The starting design was a 123-residue nanobody modelled against a DUF1493 family protein from Pseudomonas. Every structure and binding effect described here was computed, and none was measured.

Target sequence: MSLKTAINLDLGCDGADAEQLMQELEELFVIDFIDYDAYRYFQPEGYDVFLKRRAKGRGDKIPLTIGMLYQAIKAKRWDTQELESL

Starting nanobody: QVQLQESGGGLVQAGGSLRLTCALSERINGSYNVGWFRQPPGKEREFVASLNWGSSDTHYTDSVKGRFTISRDNAENTLYLQMNSLKTEDTAVYYCAAKSVFSRSPNEEDLYWGQGTQVTVSS

Numbering runs sequentially along each chain, with no antibody scheme. The nanobody gathered N33, F37, F47, S50, A97 and L111 around target F50, a loop residue. In CDR3, F102 lay against target G15, E19, A38 and F42, while R104 and E108 formed salt bridges with target E45 and K52. Each step edited the incumbent, the best nanobody so far.

## Step 1: positions 33 and 100

With N to V at position 33 and S to E at position 100, the binder was predicted to hold the target less firmly. N33 had rested on target F50, and S100 had grazed target E19. The variant had no reliable pose, though a new carboxylate beside E19 could have been repelled.

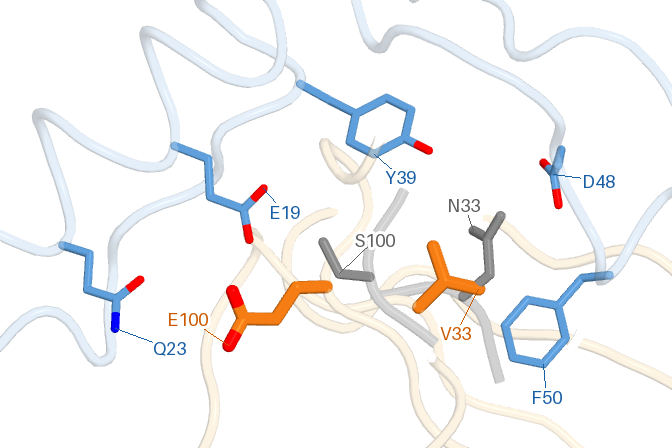
N to V at 33 and S to E at 100 near target E19 and F50, with old side chains gray, new ones orange and target residues blue. Throughout, dashed lines are the polar contacts of just the one model drawn; the description keeps to bonds found in a majority of the models.

## Step 2: positions 35 and 102

With G to M at position 35 and F to Y at position 102, binding was presumably maintained. M35 reached target F50 and L51, where glycine had made little contact. Y102 traded target G15 for A18 and hydrogen-bonded to target Y36. But the pose shifted, and binder N33 and S50 left F50, so gains and losses may have cancelled. The incumbent stayed.

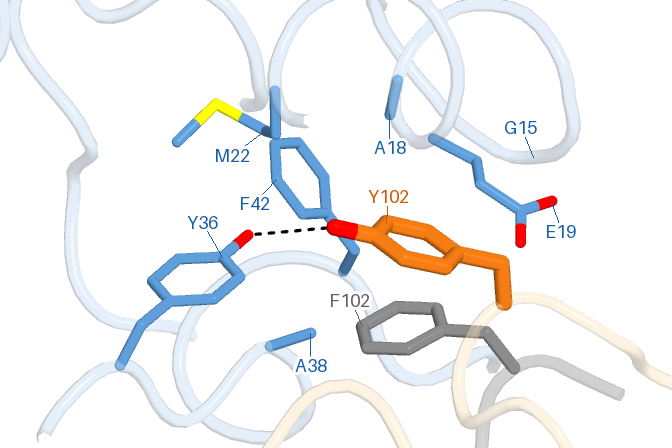
F to Y at 102 among target A18, E19, Y36, A38 and F42.

## Step 3: positions 35 and 106

Relative to the incumbent, G to W at position 35 and P to Y at position 106 seemed to disfavor complex formation. The modelled placement became uncertain. Tryptophan may have crowded target F50, or replacing the proline on target Y47 may have loosened CDR3.

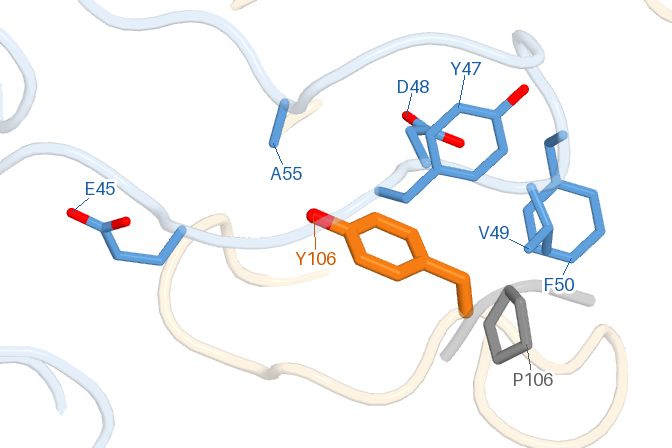
P to Y at 106 near target Y47 and V49.

## Step 4: positions 31 and 102

Predicted affinity fell with S to N at position 31 and F to S at position 102. S31 had only brushed target Y36 and A38, whereas F102 had packed broadly. No trustworthy pose emerged, and the missing ring was the likelier cause.

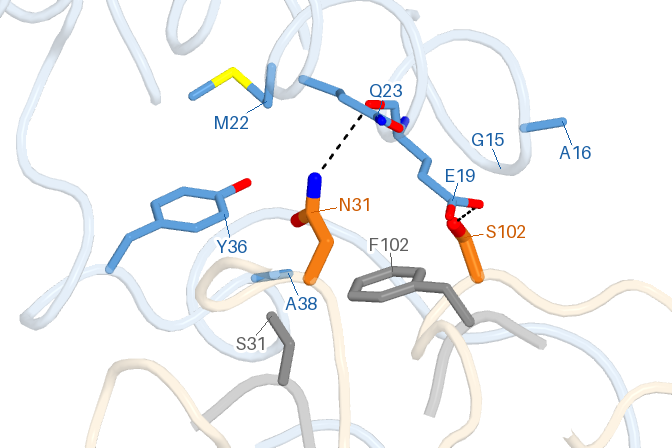
S to N at 31 and F to S at 102, with target E19, Y36 and A38.

## Step 5: positions 31 and 111

With S to D at position 31 and L to I at position 111, the binder appeared to underperform the incumbent. It found no settled placement. Aspartate brought charge toward an acidic surface, and isoleucine reshaped a side chain that had lain on target V49 and F50; either could have hurt.

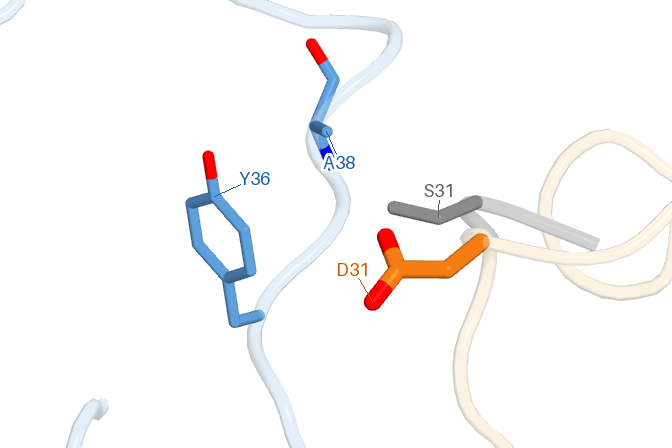
S to D at 31 by target Y36 and A38, with the variant laid onto the earlier pose.

## Step 6: positions 102 and 106

The binder's modelled grip weakened with F to I at position 102 and P to L at position 106. Both sites stayed hydrophobic, yet the pose was unreliable, suggesting that shape mattered against target F42, Y47 or both.

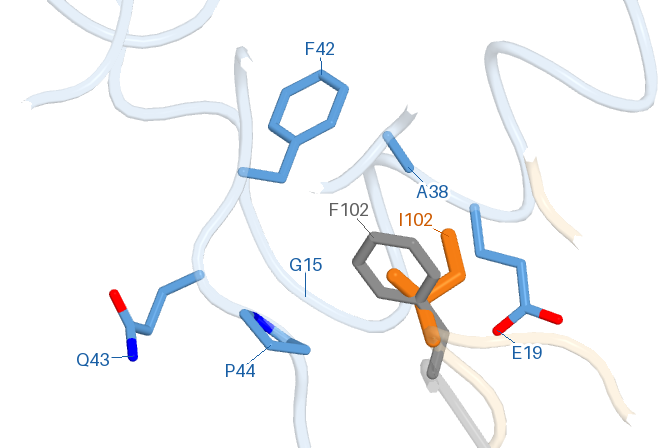
F to I at 102 near target E19, A38 and F42.

## Step 7: positions 27 and 102

With R to W at position 27 and F to V at position 102, binding was presumably reduced. R27 had leaned on target I34. Valine was probably too short to span the phenylalanine's site, but the variant gave no dependable contacts to check.

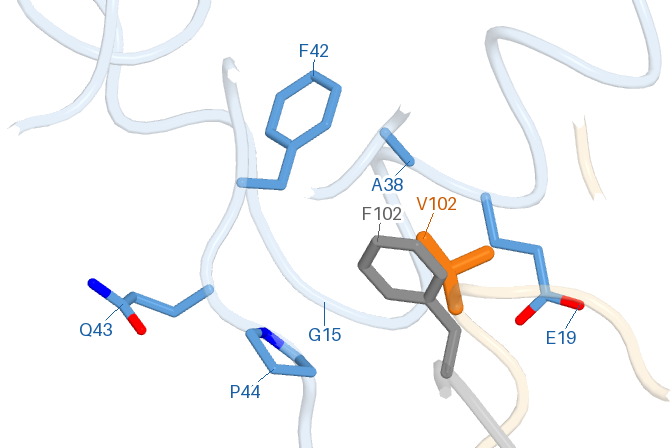
F to V at 102 beside target G15, A38 and F42.

## Step 8: positions 55 and 99

S to T at position 55 and K to G at position 99 seemed to leave complex formation unaffected. Before and after, these positions merely skimmed target R58 and F50, respectively, so the lysine apparently contributed little. Neither edit was kept.

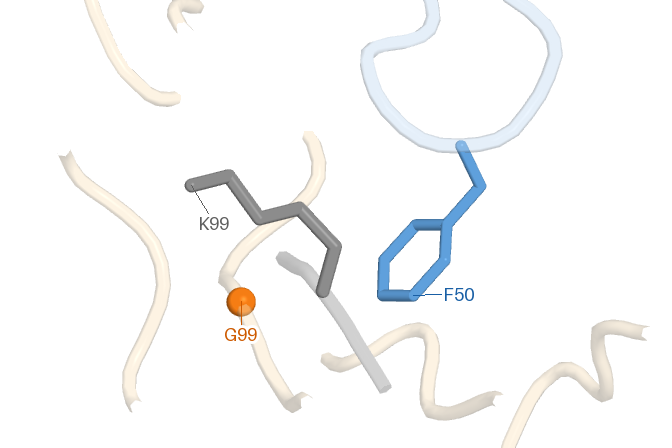
K to G at 99 next to target F50.

## Step 9: positions 27 and 102

Computed affinity diminished with R to V at position 27 and F to M at position 102. The model could not place the binder with confidence. Flexible methionine may have been a poor substitute for a flat ring against target F42, though the residue on target I34 had changed too.

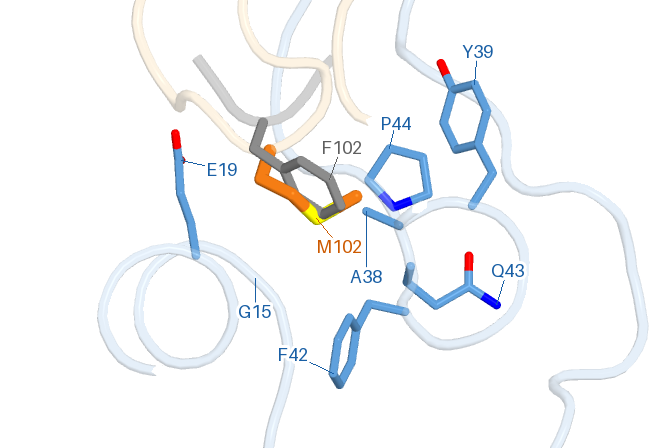
F to M at 102 near target E19, A38 and F42.

## Step 10: positions 102 and 104

With F to Y at position 102 and R to F at position 104, the binder appeared to fall short of the incumbent. Its pose was doubtful. Tyrosine had been tolerated in step 2, casting suspicion on phenylalanine replacing the arginine paired with target E45, although that earlier tyrosine had a different partner edit.

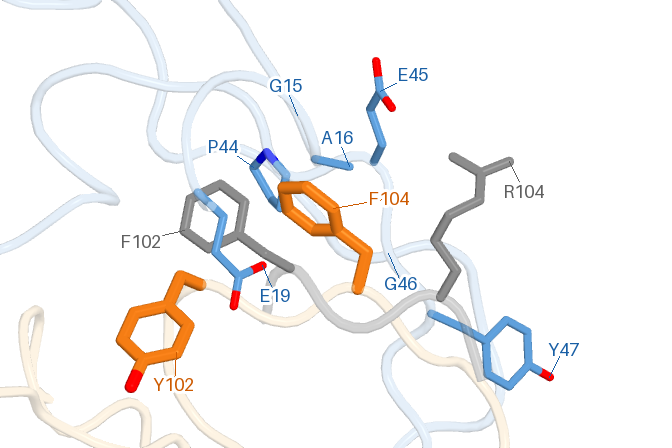
F to Y at 102 and R to F at 104 near target E19 and E45, with the variant laid onto the earlier pose.

## Step 11: positions 35 and 102

With G to L at position 35 and F to H at position 102, the binder was expected to hold on less firmly. No convincing pose resulted. Branched leucine may have fitted badly by target F50, or the more polar histidine may have packed poorly on target A38 and F42.

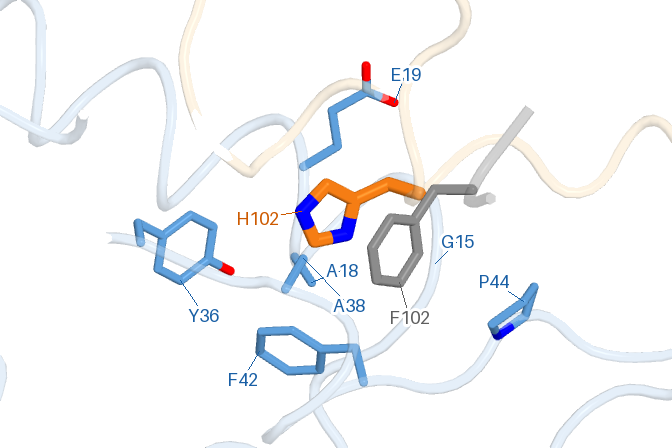
F to H at 102 among target E19, A38 and F42.

## Step 12: positions 99 and 100

With K to E at position 99 and S to N at position 100, binding was presumably enhanced. Both sites had been marginal. Now E99 packed on target V49 and hydrogen-bonded to its backbone, despite the like charge of target D48 nearby, and N100 hydrogen-bonded to target E19. Binder V101 gained a backbone bond to target G46, while R104 lost its salt bridge. The new hydrogen bonds plausibly outweighed the losses, and both edits were carried forward.

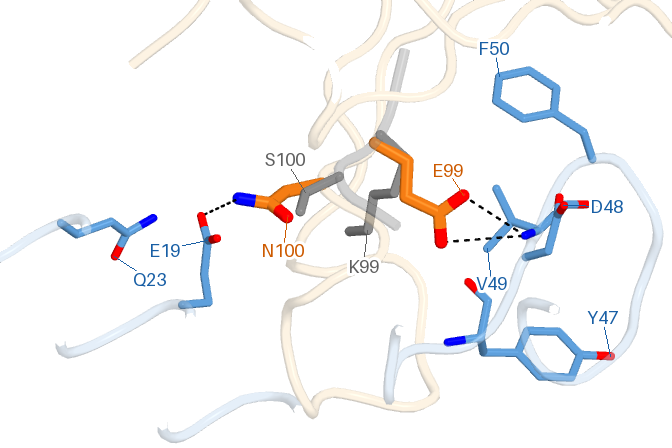
K to E at 99 and S to N at 100, with target E19, D48 and V49.

## Step 13: positions 100 and 106

Against the new incumbent, N to K at position 100 and P to L at position 106 seemed to disfavor the complex. K100 formed a salt bridge with target E19 and a hydrogen bond to Q23, while L106 stayed peripheral. However, binder V101 lost its backbone bond to target G46. The loop may have accommodated these edits at the expense of its fit.

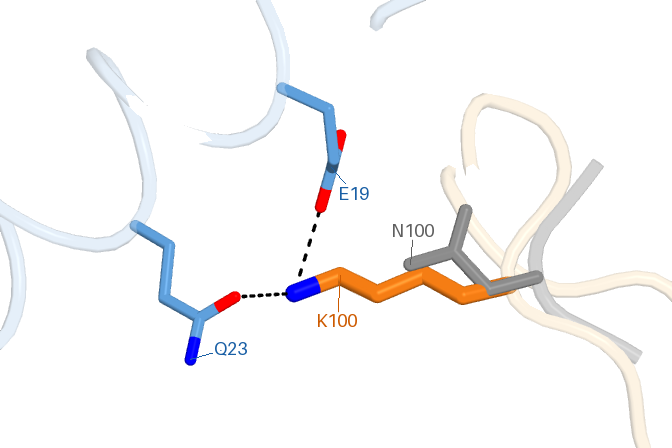
N to K at 100 facing target E19 and Q23.

## Step 14: positions 30 and 104

Predicted affinity improved with G to A at position 30 and R to D at position 104. A30 packed on target D37 in place of glycine's backbone bond to target Y36. D104 lost arginine's contact with target A16 and found no lasting partner, while binder E108 returned to target V49. These exchanges did not clearly explain the gain. The variant became the incumbent.

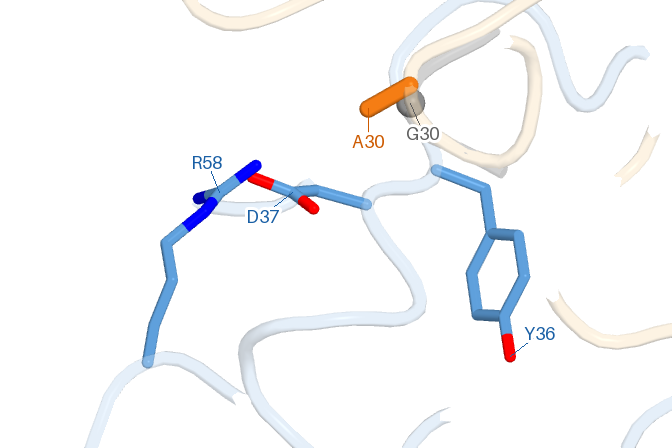
G to A at 30 near target Y36 and D37.

## Step 15: positions 52 and 103

With N to P at position 52 and S to N at position 103, the binder appeared to underperform the incumbent. Position 52 drifted from target Y39 toward R58, and 103 remained near target E19 and G46. Such faint contacts explained little; proline may have strained CDR2.

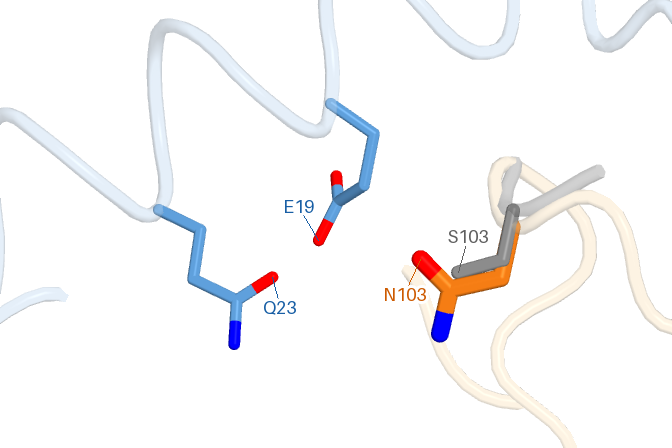
S to N at 103 near target E19 and Q23.

## Step 16: positions 30 and 31

With A to G at position 30 and S to F at position 31, the binder was predicted to hold the target more firmly. Serine had hardly engaged the target, but F31 packed against its helical M22, Q23 and E26 and its aromatic F33 and Y36. The restored G30 made a backbone bond with target F33, and binder N29 and N33 hydrogen-bonded to target E26 and Y39. Burying the ring probably helped, perhaps aided by glycine's flexibility. Both edits were kept.

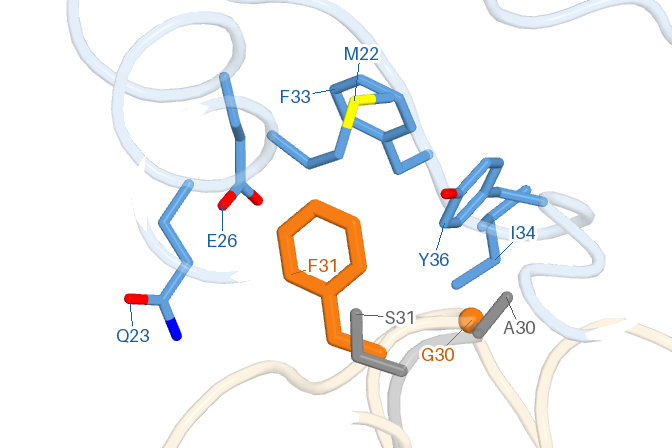
S to F at 31 and A to G at 30 by target M22, F33 and Y36, with the old binder laid onto the new pose.

## Step 17: positions 98 and 106

With A to L at position 98 and P to Q at position 106, binding was presumably unchanged. Both stayed at the fringe, by target F50 and Y47 respectively. Binder S105 gained a backbone bond to target Y47 as V101 lost one to target Y39, an apparently even trade. The incumbent stood.

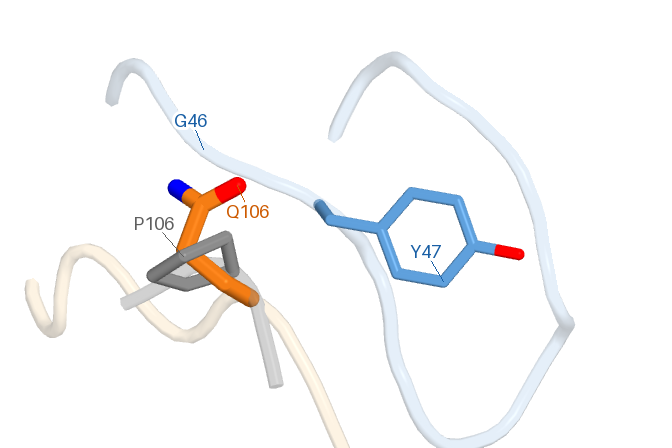
P to Q at 106 beside target G46 and Y47.

## The resulting design

The best design came from step 16 and differed from the start by F31, E99, N100 and D104. It was predicted to bind far better than the start, with moderate confidence in its interface.

Final nanobody: QVQLQESGGGLVQAGGSLRLTCALSERINGFYNVGWFRQPPGKEREFVASLNWGSSDTHYTDSVKGRFTISRDNAENTLYLQMNSLKTEDTAVYYCAAENVFSDSPNEEDLYWGQGTQVTVSS

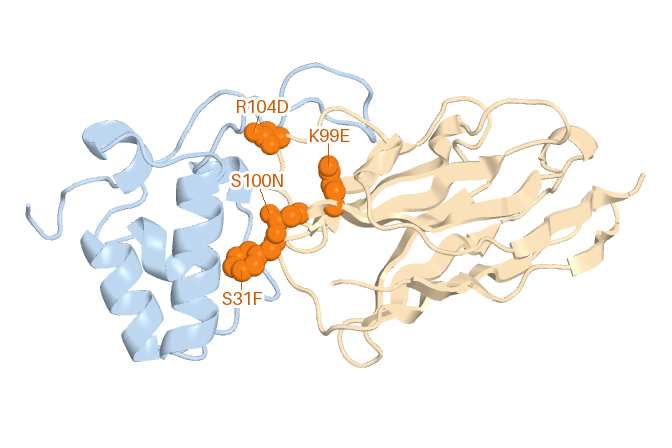
The final complex, with the target pale blue, the binder pale orange and side chains that differ from the start as orange spheres.

The predictions favor a binder that covers three patches. Target F50, with V49 and L51 alongside, wants a largely nonpolar cradle, supplied by binder F37, F47, A97, L111 and their neighbors. The patch at target A18, E19, A38 and F42 favors an aromatic ring at binder 102. The one at target M22, F33 and Y36 favors phenylalanine at 31, here with glycine before it.

Around these, the models favor polar partners: binder N29 for target E26, N33 for target Y39, and E99, which ended up paired with target K56. A neutral amide at 100 fared better than either charge, though its bond to target E19 was not evident in the final pose.

They argue against small, aliphatic or histidine replacements at 102, asparagine or aspartate at 31, and tryptophan or leucine at 35, with the caveat that every edit was tested alongside another. An added salt bridge did not guarantee a better prediction.